Redesigning a nanobody against a ParE-like toxin domain

The starting design is a nanobody of 124 residues, set against a largely helical face of a ParE-like toxin domain-containing protein from Cellvibrionales. Every structure and binding effect described here is computed rather than measured. Numbering runs sequentially along each chain, with no antibody scheme.

Target: MISLQQVLSKCPHQVPDCHIQRAMELHQQLTEGASFNRLGGKRIKQSPHIIRFKIGRGWRLLYREHGPHLVPYCLIARQCFDTTIKRR

Starting nanobody: QVQLVESGGGSVQAGGSLRLSCAASGSTYSILAMAWFRQAPGKGREGVAVISWRTYYGDAVKGRFTISQDNAKNTLYLQMNSLKPEDTAMYYCAASTSALSDTFSTFSSAYQYWGQGTQVTVSS

Structure prediction before any mutation:
């Protein structure tokens, strides 16, 4: 249902509103059938089922593949990215 | 395509409580916001509570109603406490698949999918 809302609400409390809005627009485009590559998403070598999007300079929005859909997984600070990926 | 089905309405005396449920099915992955609206006889639909990345409540219900969701069950809830006769209305569940601004999310025109409604009647 509103899985993106849960991901965004669980993120550190200082994500700027403009980044929240960008994440919502990104998700809308994905659900309308846009390819993640065209939206700047990239697969992670260490976890190929994870697609990473850049949100501003300091944030990463991660999606996980679930069948034909991408499901939001987490929103994290850039510096924490490697630790999150290694945990899988 | 999203389908919404409300339940949990009924009659209760003032001061009582009810919990409304809204079961969502279909393309629920695409939902970006959900809301409860209500319409009393002879009035327009008014926003009661909205959940997106934040929650919003109408002034008349703040502190008494709580919106929540259970994503595992694809179900939206409205817990209504301390009910008053002026809460008597048909309550509707609504969903949007568009990115909404905070202000626009309170208007019914922001929502593409609607349930058929469930009646809540609060007697003195």
């Amino acid at each position: 249902m509103i899985s993106l809302q849960q991901v965004l609400s669980k993120c550190p409390h200082q994500v700027p509103d403009c980044h929240i809005q960008r994440a919502m627009e990104l998700h809308q485009q994905l659900t309308e059938g846009a390819s993640f590559n065209r939206l700047g998403g990239k697969r992670i070598k260490q976890s190929p089922h994870i697609i990473r999007f850049k949100i501003g300079r300091g944030w990463r929005l991660l999606y996980r593949e679930h069948g034909p859909h991408l499901v939001p997984y987490c929103l994290i600070a850039r510096q924490c990215f490697d630790t999150t990926i290694k945990r899988r | 395509q999203v389908q919404l089905v409300e339940s949990g309405g009924g009659s209760v005396q003032a001061g009582g409580s009810l919990r409304l449920s809204c079961a969502a099915s279909g393309s629920t992955y695409s939902i970006l916001a959900m809301a409860w609206f209500r319409q009393a006889p002879g009035k327009g639909r008014e926003g009661v509570a909205v959940i997106s990345w934040r929650t919003y409540y109408g002034d008349a219900v703040k502190g008494r109603f709580t919106i929540s969701q259970d994503n595992a069950k694809n179900t939206l809830y409205l817990q209504m406490n301390s009910l008053k006769p002026e809460d008597t209305a048909m309550y509707y569940c609504a969903a949007s698949t568009s990115a909404l601004s905070d202000t626009f999310s309170t208007f019914s025109s922001a929502y593409q999918y609607w349930g058929q409604g469930t009646q809540v009647t609060v007697s003195s």

The binder's CDR1 and CDR3 meet the target helix carrying Met24, His27 and Gln28. CDR2 reaches Asp17 and Ile20 on the same helix, while framework residues Gln69, Asn71 and Asn74 hydrogen-bond to the target's N-terminal stretch. Each mutant is compared with the baseline, the best design so far. Edited residues are always the binder's, and the partners they touch are the target's.

The first mutant combines Y29L, A33S and W53Y. Tyr29 rests on Thr31 and His69 and makes a backbone hydrogen bond to His27, Ala33 grazes Ile2, and Trp53 lies against Ile20 and Met24. The predicted verdict is a badly impaired binder. It has no reliable docking position, so contacts cannot say which edit is responsible.

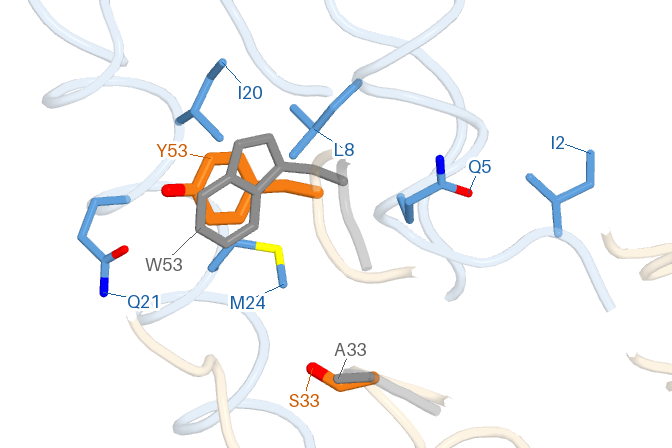
W53Y and A33S near target Ile2, Ile20 and Met24, with old side chains gray, new ones orange and target residues blue. In every panel, a dashed line is a polar contact in that particular model; only those that persist from model to model count as bonds in the text.

Next come Y29F, L32Q and S98D. Tyr29 sits on Thr31 and His69, Leu32 nestles against Met24, His27 and Gln28, and Ser98 brushes Gln28. In a word, the prediction is worse. The placement becomes uncertain, perhaps because polar glutamine suits Leu32's partly greasy site poorly.

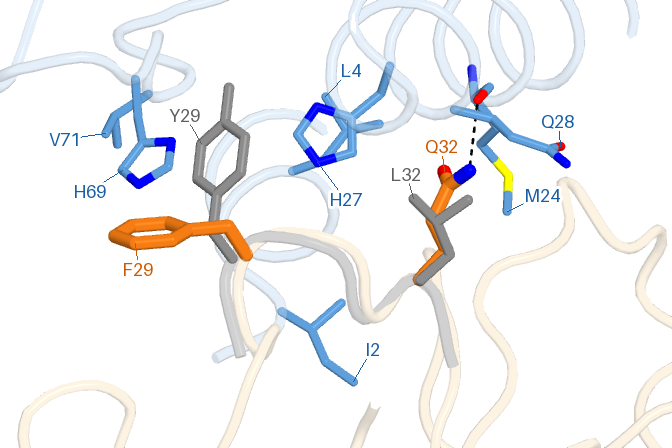
Y29F and L32Q with target Met24, His27, Gln28 and His69.

Y29L is now paired with T55K, replacing the ring on Thr31 and His69 and a CDR2 threonine with no lasting contact. Predicted binding strength is higher than the baseline's. Leu29 keeps the backbone bond to His27 and now lies against His69 and Val71, while Lys55 finds no steady partner. Leucine beside valine is a plausible hydrophobic match, though the two edits are not separated. This becomes the baseline.

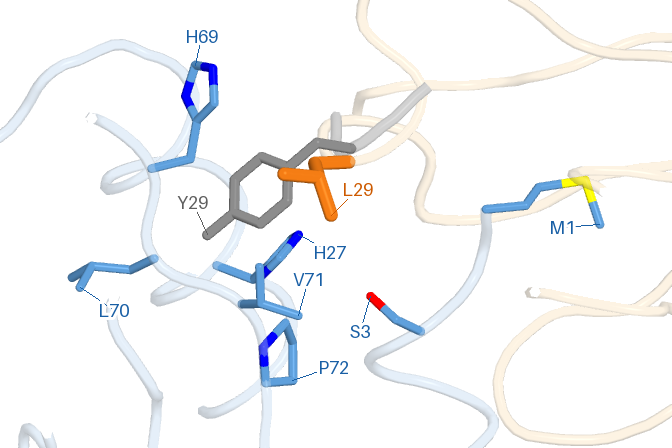
Y29L with target His27, His69 and Val71.

A33S, L100K and D102R follow. Ala33 skims Ile2, Leu100 skims Gln21, and Asp102 has no regular partner. The computed verdict is an improved binder. None of the new side chains makes a firm contact, although the binder's Ala99 gains a backbone hydrogen bond to Gln21 and a few contacts elsewhere drop away. Added positive charge may suit a helix bearing Asp17 and Glu25, but no new salt bridge supports that idea. All three edits carry forward.

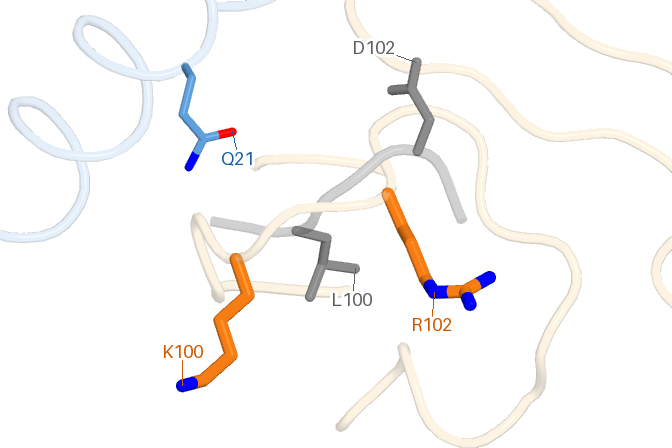
L100K and D102R with target Gln21.

The next mutant carries L32I, T97R and A99S. In this baseline Leu32 touches Met24 and His27 and bonds to Gln5 through its backbone, and Thr97 just reaches Gln28. Ala99 sits against Met24 and Glu25, with backbone bonds to Gln21 and Gln28. The prediction comes out much worse, with no dependable pose. Branching near the backbone at 32, a bulky arginine or a hydroxyl at 99 could each disturb the fit along the helix.

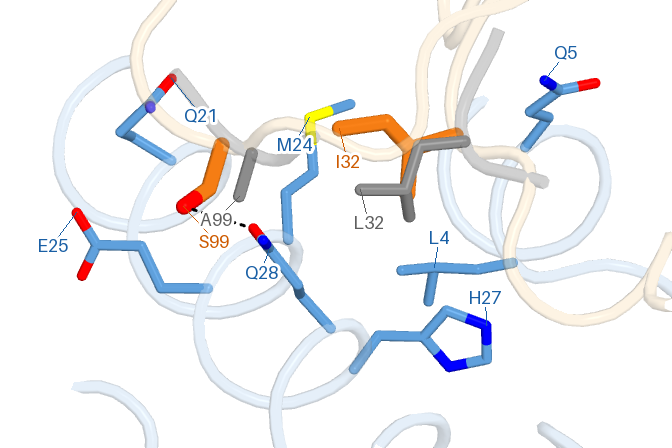
A99S and L32I with target Gln21, Met24, His27 and Gln28.

S30F and T97S alter a serine resting on Thr31 and the threonine at the edge of Gln28. Modelled binding strength falls far below the baseline's. Both new residues keep the same partners, and the binder's Ile31 loses its contact with Met1. The phenyl ring finds nothing extra to cover, but these small changes do not explain so large a drop.

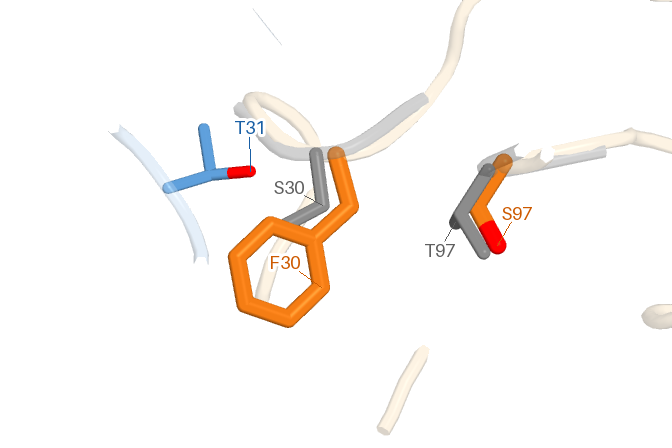
S30F and T97S with target Thr31.

S30G and A99I change that same serine and the alanine tucked against Met24 and Glu25. The verdict is a severely impaired binder, as predicted. Gly30 nearly lets go of Thr31, and Ile99 leans on Gln21 but loses the backbone bond to it. Glycine may loosen CDR1, or the larger side chain may nudge CDR3 off the helix.

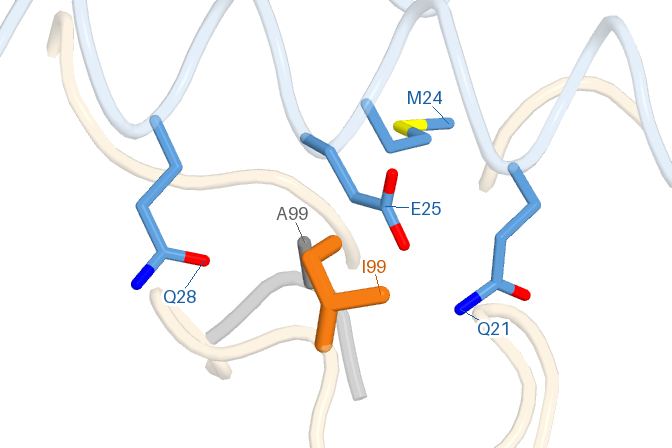
A99I with target Gln21, Met24, Glu25 and Gln28.

L32F comes with W53Y. Leu32 lies on Met24 and His27, and Trp53 by now covers Leu8, Ser9 and Ile20. Summed up briefly, the prediction is far worse. No convincing complex emerges. A rigid ring may not fit where leucine does, though the tyrosine could also contribute.

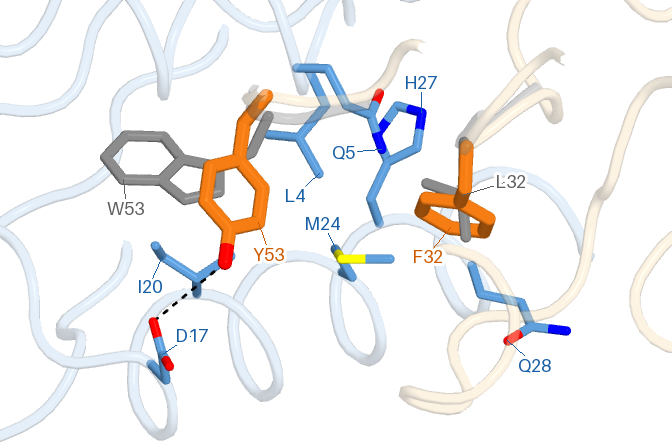
L32F and W53Y with target Ile20, Met24, His27 and Gln28.

S33N and I51R edit a serine with no steady partner and an isoleucine that only grazes Ile2. Expected binding is much weaker than the baseline's, and the docking is unreliable. Position 51 usually faces into a nanobody's core, so arginine there may disrupt the support under CDR2.

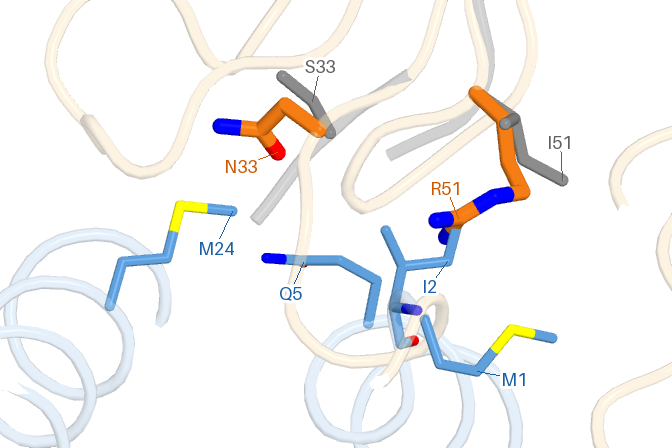
I51R and S33N laid onto the earlier design's pose, near target Ile2, Gln5 and Met24.

L32V and W53M shrink the leucine on Met24 and His27 and the tryptophan on Leu8, Ser9 and Ile20. The computed verdict is a heavily impaired binder, without a trustworthy placement. Both replacements are hydrophobic, which suggests that size and shape matter at one or both sites.

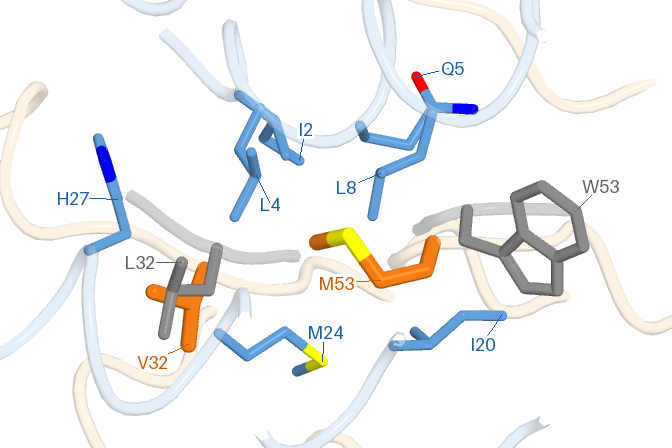
W53M and L32V with target Leu8, Ile20, Met24 and His27.

T28N, S52R and T97N change three light contacts: Thr28 with Met1, Ser52 with Gln5 and Met24, and Thr97 with Gln28. The short version of the prediction is much worse. The model cannot place the binder with confidence, possibly because arginine needs more room than there is between Gln5 and Met24.

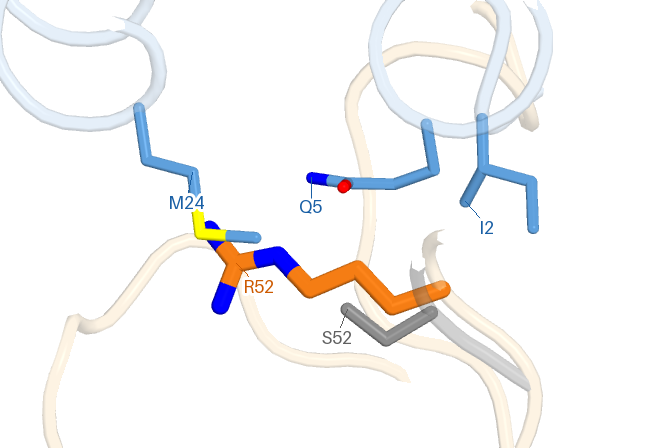
S52R laid onto the earlier design's pose, with target Ile2, Gln5 and Met24.

W53Y returns alongside Y56I and Y111K. Trp53 covers Leu8, Ser9 and Ile20, while neither tyrosine touches the target consistently. Predicted binding strength rises above the baseline's. Tyr53 keeps Leu8 and Ile20, Ile56 has no steady contact, and Lys111 forms a salt bridge with Glu32. The binder's Arg102 now hydrogen-bonds to Gln21 and lies on Met24, and Leu32 regains Gln28. The new charge pair is an appealing explanation, though it is not isolated. Tyrosine at 53 is evidently tolerated in this company, which casts more suspicion on L32F in their earlier pairing. This is the new baseline.

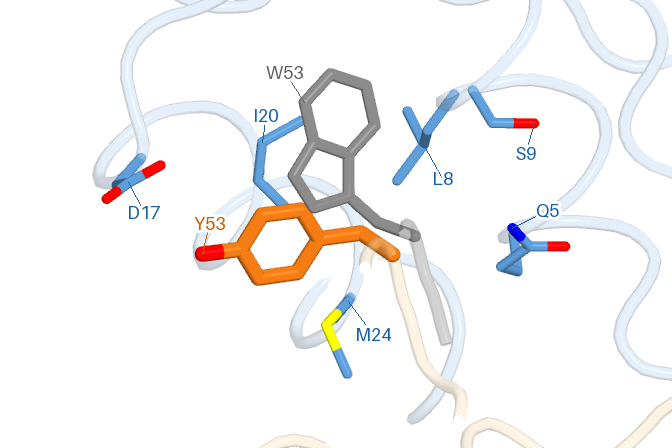
W53Y with target Leu8, Ser9 and Ile20.

Y53L and R102Y replace the ring on Leu8 and Ile20 and the arginine on Gln21 and Met24. The predicted verdict is a greatly impaired binder. Leu53 holds only Ile20, and Tyr102 merely brushes Gln21. Leucine probably cannot span the patch as a ring does, and tyrosine does not reproduce arginine's hydrogen bond or packing.

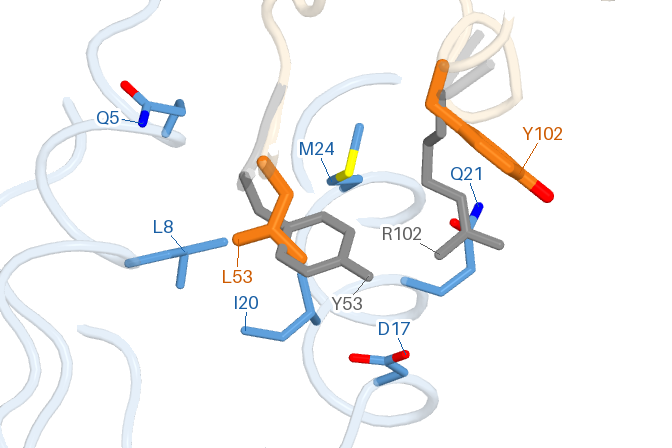
Y53L and R102Y with target Leu8, Ile20, Gln21 and Met24.

L32D and R102K edit the leucine against Met24, His27 and Gln28, along with that same arginine. Put simply, the prediction is far worse, and no firm pose is found. Lysine preserves the charge at 102, whereas aspartate puts one into a packed site, making it the likelier culprit.

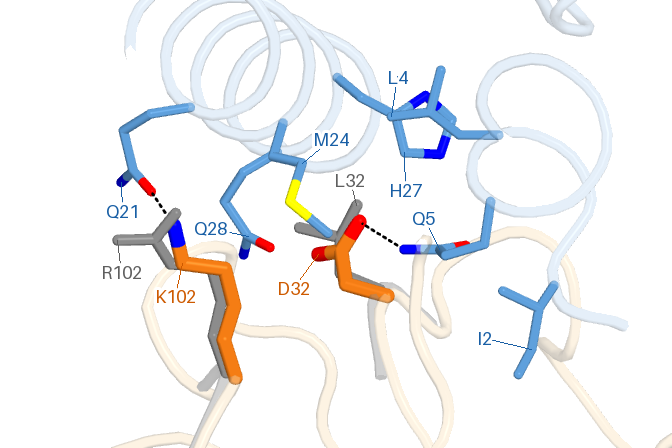
L32D and R102K with target Gln21, Met24, His27 and Gln28.

I31T and L32D alter neighbors in CDR1, one resting on Met1 and the other on Met24, His27 and Gln28. Computed binding strength is far lower than the baseline's, again without a settled placement. Making both residues polar probably strips the loop of much of its hydrophobic grip.

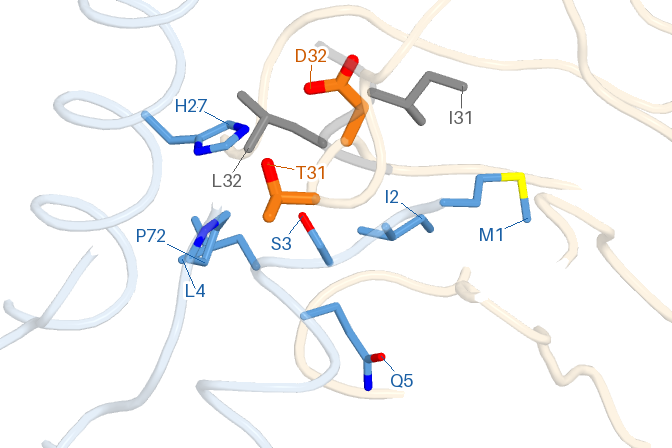
L32D and I31T laid onto the earlier design's pose, with target Met1, Gln5 and His27.

L32F and S98A change the leucine on the helix and the serine brushing Gln28. The modelled verdict is a strongly impaired binder with no credible pose. Phenylalanine at 32 has now fared poorly with two different companions, suggesting that the site is too tight for it.

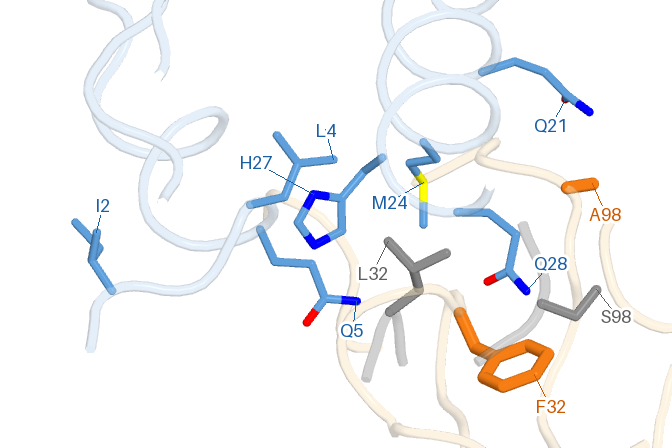
L32F and S98A with target Met24, His27 and Gln28.

The best design overall is the W53Y, Y56I and Y111K mutant, which also inherits Y29L, T55K, A33S, L100K and D102R. It is predicted to bind far better than the start, with a confidently modelled interface. It contains all three edits of the first mutant, a reminder that a combination's result can mislead about its parts.

Final nanobody: QVQLVESGGGSVQAGGSLRLSCAASGSTLSILSMAWFRQAPGKGREGVAVISYRKIYGDAVKGRFTISQDNAKNTLYLQMNSLKPEDTAMYYCAASTSAKSRTFSTFSSAKQYWGQGTQVTVSS

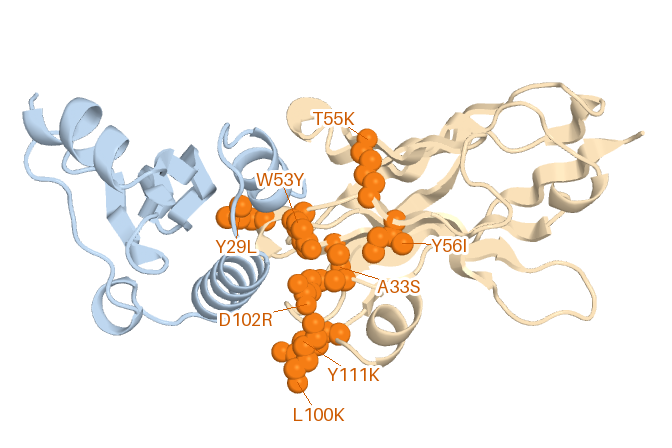
The whole final complex, target pale blue and binder pale orange, with side chains that differ from the start as orange spheres.

For this target, the predictions favor leucine at binder position 32, against Met24, His27 and Gln28. Every mutant replacing it lost a reliable pose, although each carried other edits too. They also favor an aromatic ring at 53 over Leu8 and Ile20, leucine at 29 beside His69 and Val71, and serine at 30 on Thr31. In CDR3 they favor a small alanine at 99 with its backbone bonded to Gln21 and Gln28, arginine at 102 on Gln21 and Met24, and lysine at 111 opposite Glu32. The target's N-terminal stretch is held by the binder's hydrophobic Ile31 and Met34 and its framework amides Gln69, Asn71 and Asn74. The patterns to avoid, all inferred from combined edits, are polar or reshaped side chains at 32, nonaromatic ones at 53, extra bulk at 30 or 99, and arginine at 51, 52 or 97.